# Mutating a nanobody against a DUF1905 domain-containing protein

The target was a DUF1905 domain-containing protein from Actinomycetes.

Target sequence: MSERPTYEFDAPLWRWDARKADSWVFASLPTDVADDVLEVAGGVTRGFGSVRVEVTLGGSVWRTSVFPDDEARTFVLPLKKAVRRAESVDVGDTVRLRLELVDVDLGG

Starting nanobody, numbered sequentially rather than by an antibody scheme: QLQLVESGGGLVQAGGSMRLSCAASRNIGIDYMGWHRQAPGKQRELVAKISPFSPDYADSVKGRFTISRDNTKNTVYLQMNSLKVEDTAVYYCAANDILSGAFYWGQGTQVTVSS

Predicted starting complex, target first:
């Protein structure tokens, strides 16, 4: 049915703080998943290397992008407060994520 | 919507320095920001980008250009040193909204490096 690449993995949630009281929560893709994403989606990255995804976490499904973290050689997924509240997860938890690449057509 | 306004361009002698600024119309917190340039007859190319984590640069400008951000002013800077005639281009500020994935361009500012 879907010909889009799909990944399922566990990832710890971590916080990145801006110096102005802004804080953001991310999950990092495992490096093997990130390598495959870059290989498969390298031709369809947007802007500064982002890749559009559909994410499933528990009962929440939403579309967003993963962004390159060049220093860590991976992609990071931002998790909005609304999703974290709906799924009762926070910084320090490890979550099970399902990602589907929405701009990649393997049948293409 | 995000609006980006570049400033600081102009004419400079080769070997000189120039600082470009890009003011954003809203908090740019964790957005990916950067600079592209387009010389006459060439395609627009990435010059420098800055994520929340680190900067990155095109090979042609490494060691000469420095990107930085001041989130208190919602502003990104490009410090350009040791300028060459080949750096002559229109420089565009760009932003990638990390939550929506949307990509935004400024209107551009001309940098002309004379020999």
């Amino acid at each position: 049915m879907s010909e889009r690449p799909t990944y399922e993995f566990d990832a710890p949630l971590w916080r990145w703080d801006a110096r102005k009281a802004d804080s953001w929560v991310f999950a990092s893709l495992p490096t093997d998943v990130a390598d495959d994403v870059l290989e498969v989606a390298g031709g369809v990255t947007r802007g500064f290397g982002s890749v559009r995804v559909e994410v499933t976490l528990g009962g929440s499904v939403w579309r967003t992008s993963v962004f390159p973290d060049d220093e860590a050689r991976t992609f990071v997924l931002p998790l909005k407060k609304a999703v974290r509240r709906a799924e009762s997860v926070d910084v320090g938890d490890t979550v099970r994520l399902r990602l589907e690449l929405v701009d990649v057509d393997l049948g293409g | 919507q995000l609006q980006l306004v570049e400033s600081g361009g102009g004419l400079v002698q080769a070997g000189g320095s120039m600082r470009l600024s890009c003011a954003a119309s809203r908090n740019i917190g964790i957005d990916y920001m950067g600079w592209h340039r387009q010389a006459p007859g060439k395609q627009r190319e990435l010059v420098a980008k800055i994520s929340p984590f680190s900067p990155d640069y095109a090979d042609s400008v490494k060691g000469r250009f420095t990107i930085s951000r001041d989130n208190t002013k919602n502003t990104v800077y490009l410090q350009m040193n040791s300028l060459k005639v080949e750096d002559t281009a229109v420089y565009y500020c760009a932003a990638n909204d990390i939550l929506s994935g949307a990509f935004y361009w400024g209107q551009g500012t001309q940098v002309t490096v004379s020999s």

All structures and binding effects described here were predicted by computation, and none was measured in an experiment.

## Round 1: Y32K and P52V

The binder's Y32, in CDR1, lay against target F48, F67 and P68 and hydrogen-bonded to the P68 backbone. Its P52, in CDR2, rested on target W16. Together the mutations were expected to hurt binding, and the starting nanobody remained the working design. The variant could not be placed reliably on the target. Lysine may be a poor substitute for a ring among nonpolar neighbours, though P52V could share the blame.

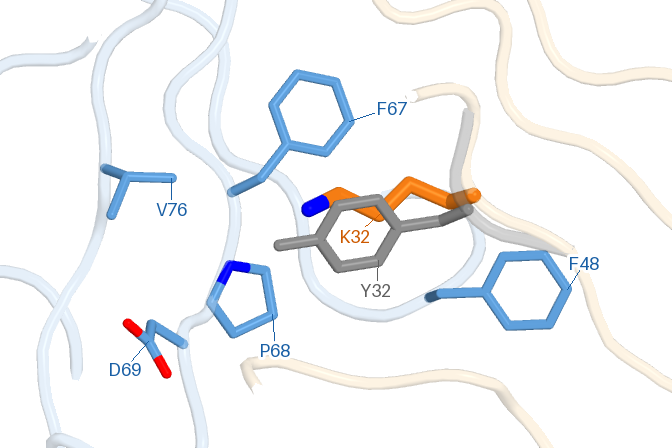
Y32K overlaid on the earlier pose near target F48, F67 and P68, with the old side chain gray, the new one orange and target residues blue. Each close-up shows one of several predicted models, with close polar atoms joined by dashes; some don't hold up in repeat predictions, and the text doesn't count them.

## Round 2: G34S and L99Q

In CDR1, G34 grazed target F48, while L99 in CDR3 met target W24 and P78 and made a backbone hydrogen bond to T64. This pair was expected to hurt, and no dependable binding geometry emerged. Serine may have crowded the site, or polar glutamine may have suited the target's rings less well than leucine.

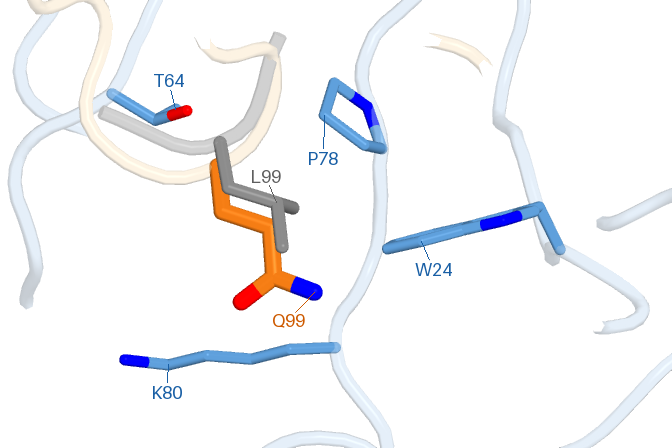
L99Q beside target W24, T64, P78 and K80.

## Round 3: F53L and F103L

The CDR2 residue F53 contacted target W14, W16, D69 and V76, and F103 in CDR3 covered target G47 and F48. Predicted binding hardly changed, so the working design was kept. L53 retained target W14 and D69, and L103 retained G47. A new hydrogen bond from the binder's framework H36 to the target G47 backbone may have offset the lost packing.

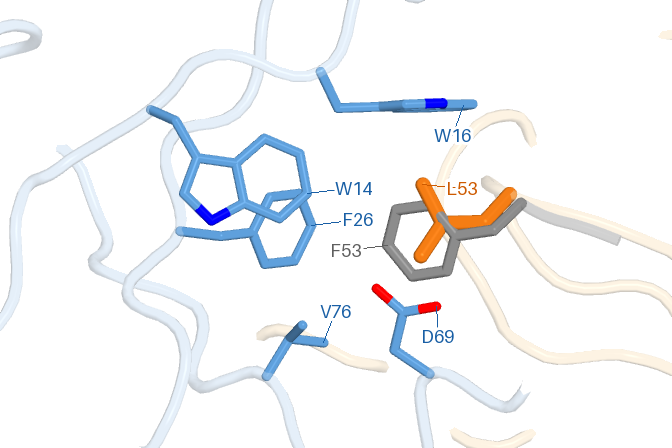
F53L among target W14, W16, D69 and V76.

## Round 4: Y32F and G34S

Y32F removed the hydroxyl from the binder tyrosine that bonded to the target P68 backbone, and G34S added a side chain near target F48. The combination was expected to hurt. With the pose uncertain, a lost hydrogen bond and crowding by serine were both plausible causes.

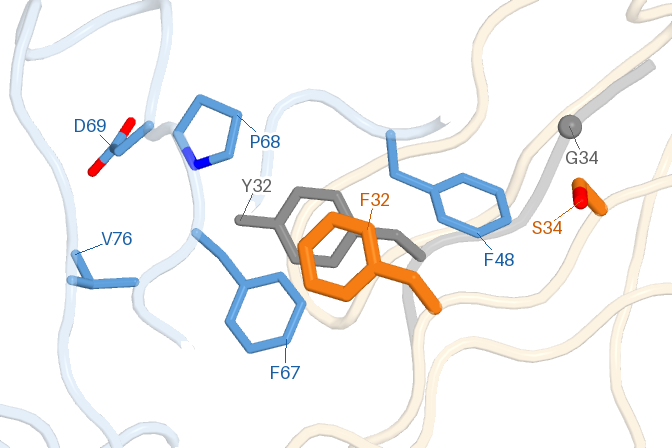
Y32F and G34S near target F48, F67 and P68.

## Round 5: G29K and D56F

G29 in CDR1 had no consistent partner, whereas D56 in CDR2 sat near the similarly negative target D70. The mutations were expected neither to help nor to hurt and were set aside. F56 only brushed target D70, K29 approached target K20, and one repulsion may simply have replaced another. Binder H36 also gained packing and a hydrogen bond with target G47, while binder L99 lost target P78.

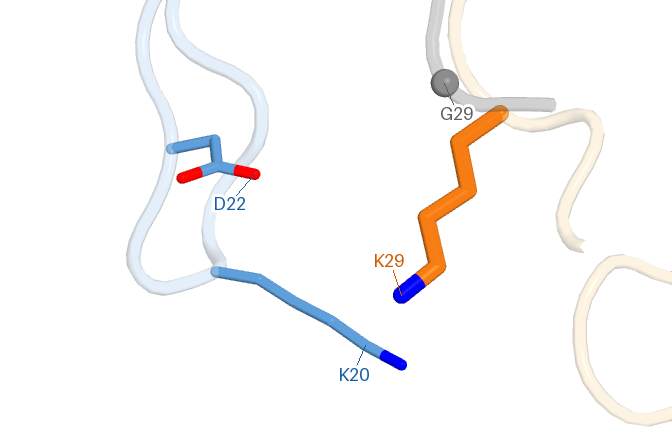
G29K with target K20 and D22.

## Round 6: N96E and D97F

Within CDR3, N96 lay against target F48 and F67 and hydrogen-bonded to S50, while D97 skimmed F67. Little change in binding was predicted, and neither mutation was kept. E96 preserved the old contacts and added a hydrogen bond to the target F48 backbone, F97 stayed peripheral, and binder I98 reached target P78. The cost of partly burying a charge may have cancelled these gains.

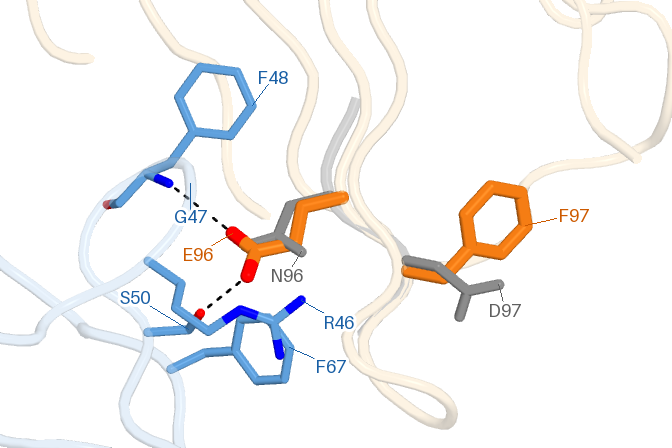
N96E and D97F near target F48, S50 and F67.

## Round 7: I30L and F103T

I30 in CDR1 leaned on target W16 and W24, and binder F103 on target G47 and F48. Replacing both was expected to hurt. The modelled complex was unreliable, but small, polar threonine probably offered less cover than phenylalanine, and leucine's different branching may have mattered too.

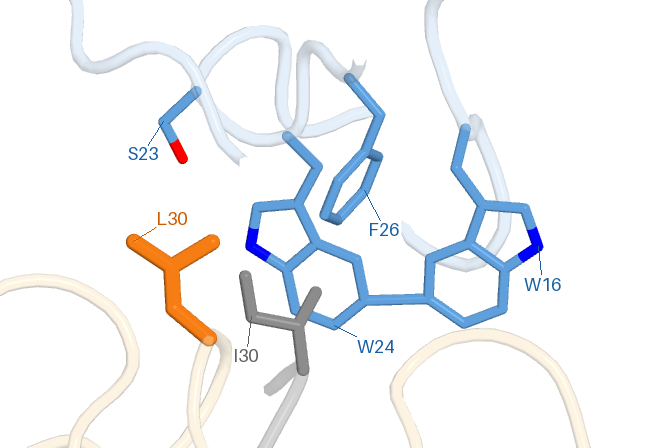
I30L beside target W16, W24 and F26.

## Round 8: N27I and P52W

N27 in CDR1 made marginal contact with target D22, and binder P52 sat against target W16. These mutations were expected to hurt binding. No trustworthy pose was found, perhaps because tryptophan was too large for the site or the loop needed proline's rigidity.

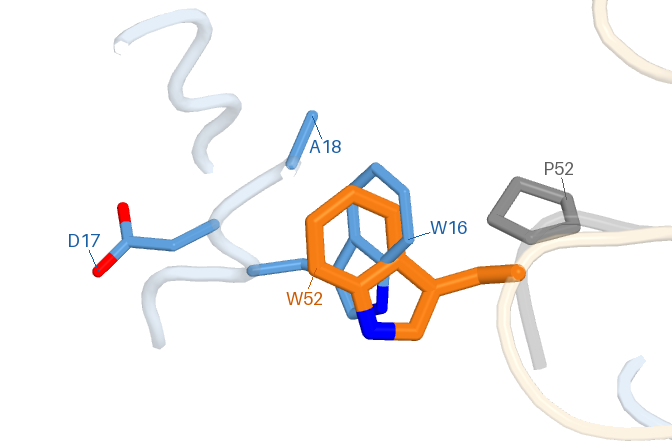
P52W overlaid on the earlier pose, with target W16, D17 and A18.

## Round 9: P52F and A94L

Two compact binder residues were enlarged: P52, beside target W16, and A94 in CDR3, against target F48. The prediction was that this would hurt, leaving the starting sequence as the working design. The variant's placement was unresolved. Every replacement of P52 had fared poorly, suggesting a structural role, although each came with a second mutation.

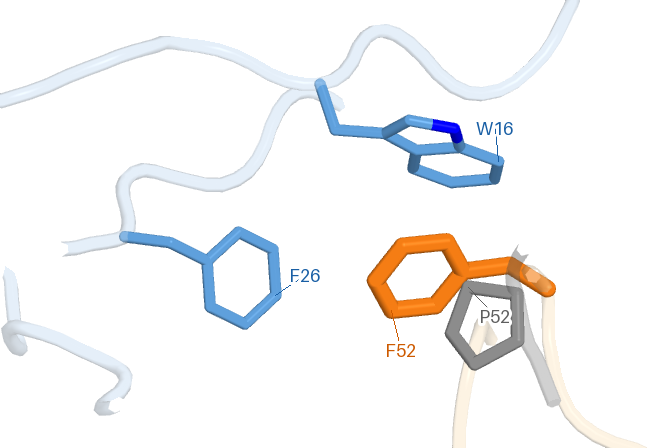
P52F near target W16 and F26.

## Round 10: N96Q and G101A

Binder N96 contacted target F48, F67 and S50, while G101, also in CDR3, lightly touched target S65. The pair was expected to help greatly, and the variant became the working design. Q96 kept the earlier interactions and added a hydrogen bond to the target F48 backbone, and A101 grazed target S65 and F67. Glutamine has glutamate's reach without its charge, which may explain the contrast with round 6. Alanine may also have steadied the loop, so neither mutation could claim sole credit.

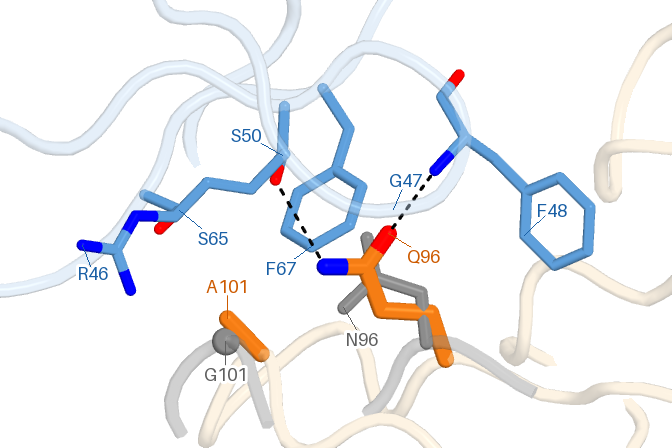
N96Q and G101A with target F48, S50, S65 and F67.

## Round 11: I30V and M33Y

In the working design, I30 touched target W16, W24 and F26, and its CDR1 neighbour M33 just reached target F48. The two changes were expected to hurt. V30 kept only a faint contact with target W24 and Y33 remained marginal, although binder I98 gained that same tryptophan. Shortening residue 30 probably left the aromatic patch less well covered.

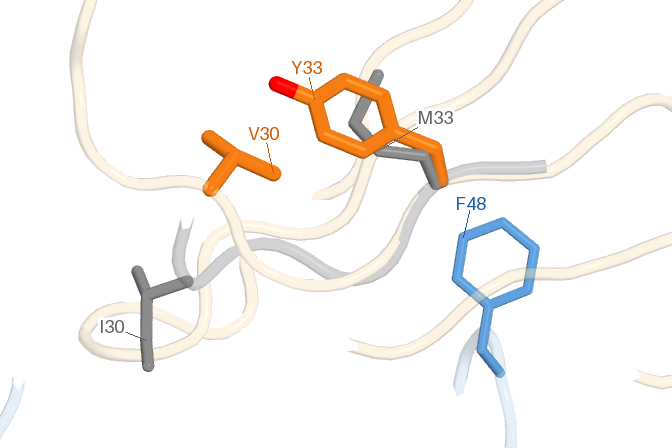
I30V and M33Y with target F48, the old binder overlaid on the new pose.

## Round 12: D97S and L99A

The binder's D97 lay at the edge of target F67, and its L99 rested on target W24 and P78. Trimming both was expected to help, and both mutations were carried forward. S97 remained peripheral. A99 kept target W24, gave up P78 and formed a backbone hydrogen bond to K80, while binder I98 also reached W24. Smaller side chains may have let CDR3 settle closer.

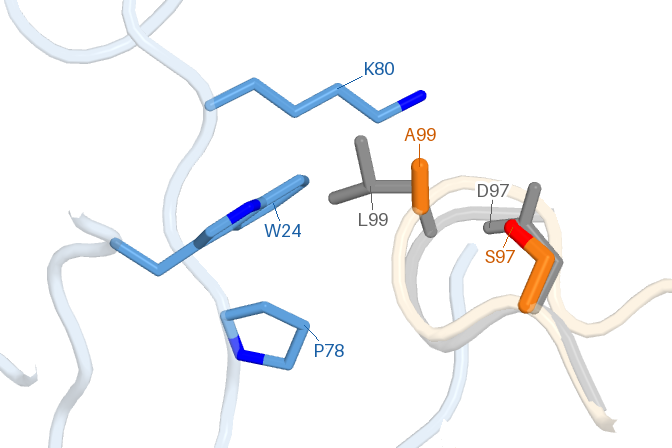
L99A and D97S with target W24, P78 and K80.

## Round 13: A101V and F103L

Binder A101 had light contacts with target S65 and F67, and binder F103 covered target G47 and F48. This exchange was expected to hurt. V101 pressed against target T64, S65 and F67, but L103 lost target F48. Binder Q96 also lost its bond to the F48 backbone, and binder I30 lost target F26. Because F103L had been tolerated in round 3, valine's bulk was a reasonable suspect, though the backgrounds differed.

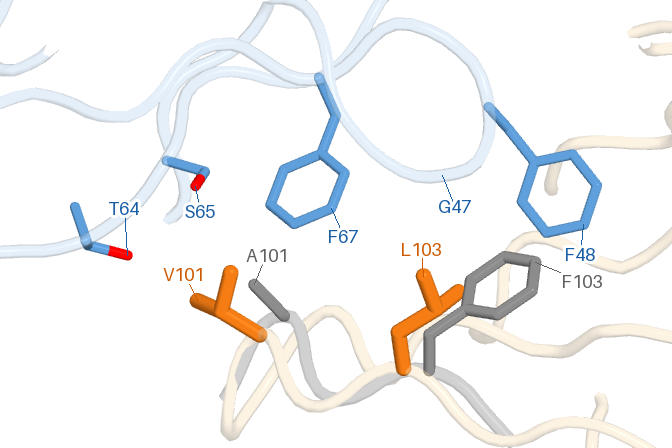
A101V and F103L near target G47, F48, T64, S65 and F67.

## Round 14: I98V and A99P

In CDR3, I98 contacted target W24, F26, F67 and P78, while A99 met W24 and bonded to K80. The mutations were expected to help and joined the working design. V98 kept only target F67 and P78, and P99 lay against W24 and P78 without the K80 bond. Binder A101 closed on target F67, while binder I30 lost target F26. The contacts alone did not explain the gain; proline may have held the loop in a suitable shape.

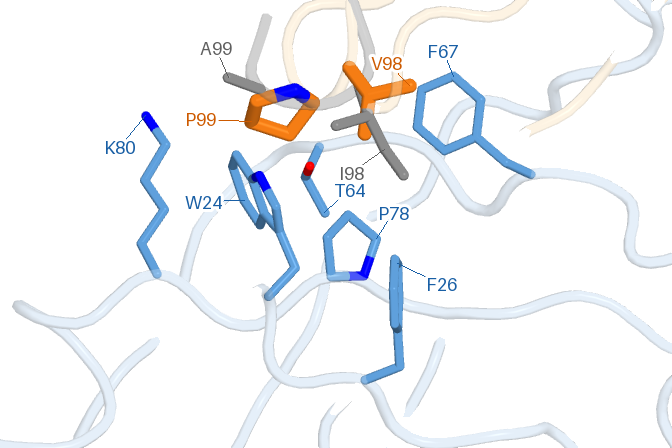
I98V and A99P among target W24, F26, F67, P78 and K80.

## Round 15: G29I and K49G

Binder G29 lacked a stable contact. K49 in CDR2 ran along target F48, hydrogen-bonded to its backbone and formed a salt bridge with target D70. The pair was expected to hurt severely, and no reliable complex was obtained. Since position 29 had accepted lysine earlier, removal of the K49 side chain seemed the likelier cause.

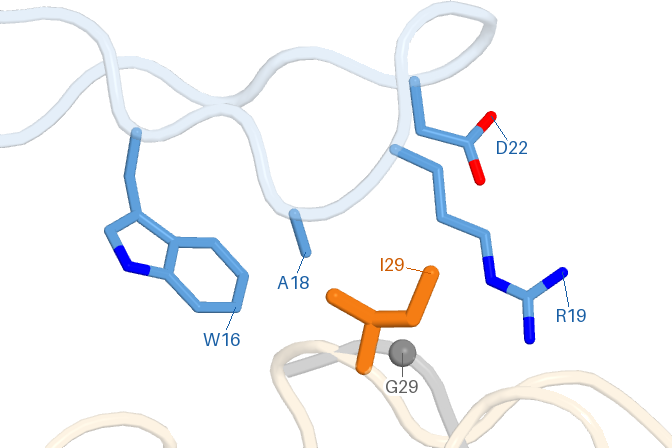
G29I near target W16, A18, R19 and D22.

## Round 16: M33I and P99F

The binder's M33 skirted target F48, and its P99 sat against target W24 and P78. Mutating them was expected to hurt a great deal. I33 stayed marginal, and F99 contacted target W24, P78 and K80. Binder I30 and V98 gained target F26, but binder Q96 and A101 lost target G47 and F67, respectively. A large ring in place of proline may have shifted CDR3 unfavorably despite the added contacts.

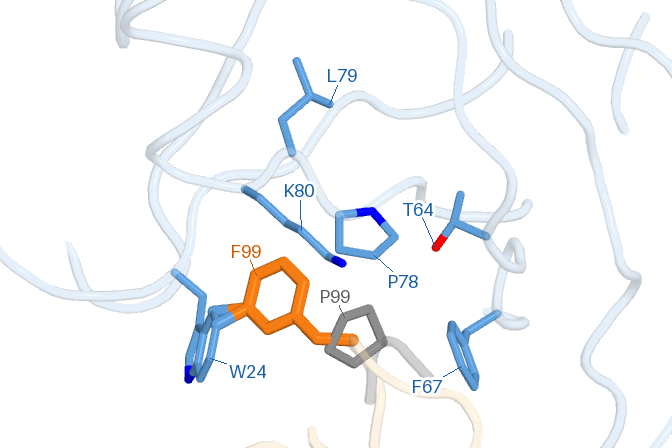
P99F beside target W24, P78 and K80.

## Round 17: Y32F and A94K

Binder Y32 and A94 both bordered target F48, with the tyrosine also bonding to the target P68 backbone. These mutations were expected to hurt substantially. F32 preserved the ring contacts but not the hydrogen bond. K94 still met target F48, while binder F103 moved from F48 to target R46 and binder I30 gained target F26. Both the missing bond and a long, charged side chain beside F48 could have contributed.

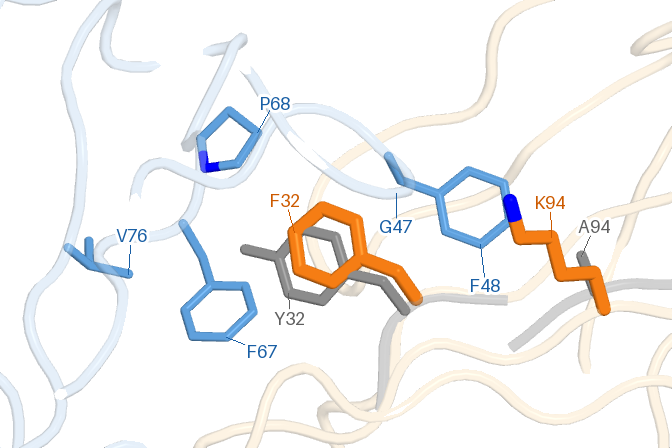
Y32F and A94K with target G47, F48, F67 and P68.

## Round 18: Y32F and A101M

Target F67 was a shared partner of binder A101 and Y32, and the latter also engaged target F48 and P68. Here the changes were expected to hurt badly, and the binding pose was left in doubt. Methionine may have overfilled a small space, compounding the loss of the tyrosine hydroxyl.

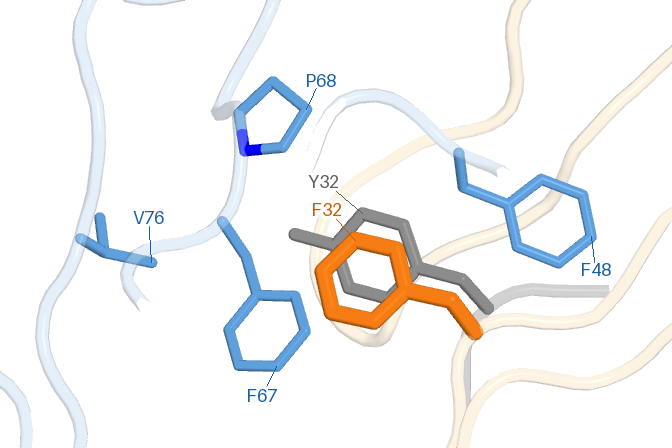
Y32F near target F48, F67, P68 and V76.

## Round 19: Y32P and F103V

Two binder rings flanking target F48 were replaced: Y32, which also met target F67 and P68, and F103, which also met target G47. The pair was expected to hurt and was not adopted. P32 lost both interactions with target P68, and V103 contacted only target R46. Binder I30 gained target F26, F67 and P78, but binder Q96 lost its packing against G47, F48 and F67, suggesting a rearranged interface.

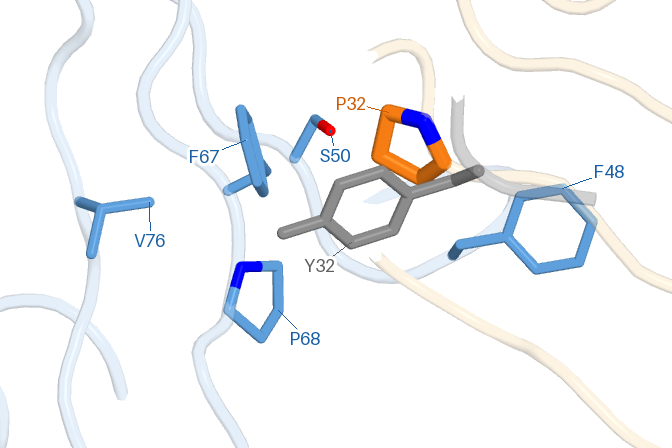
Y32P with target F48, S50, F67 and P68.

## The final design

The best design carried N96Q, D97S, I98V, L99P (by way of alanine) and G101A, all in CDR3. It was predicted to bind far better than the starting nanobody, with a confidently modelled interface.

Final sequence: QLQLVESGGGLVQAGGSMRLSCAASRNIGIDYMGWHRQAPGKQRELVAKISPFSPDYADSVKGRFTISRDNTKNTVYLQMNSLKVEDTAVYYCAAQSVPSAAFYWGQGTQVTVSS

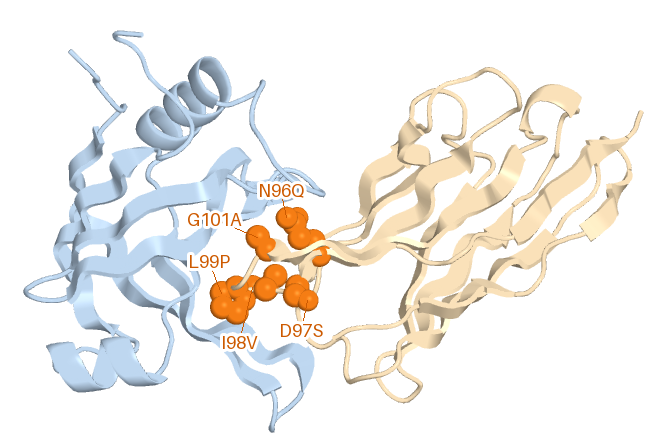
The final complex, with the target pale blue, the binder pale orange and side chains that differ from the start as orange spheres.

## What this target wants from a binder

The predictions favored a binder that surrounds target F48 and F67 with nonpolar surface while hydrogen-bonding to nearby backbone. On the binder, that meant tyrosine at 32, a small alanine at 94 and phenylalanine at 103, supported by framework H36 and L46. Glutamine at 96 reached target S50 and the F48 backbone, and lysine at 49 linked that backbone to target D70.

Around the target's tryptophans and P78, the favored binder kept I30, P52 and F53, although leucine appeared tolerable at 53. It used compact CDR3 residues: valine at 98, proline at 99 and, beside target F67, alanine at 101.

The predictions argued against replacing binder Y32 or P52, stripping K49, shortening I30, putting serine at 34 or a small residue at 103, and adding bulk at 94, 99 or 101. Because mutations always came in pairs, each preference remains an inference. Overall, a close fit and well-placed hydrogen bonds seemed to matter more for predicted binding than extra side-chain contact.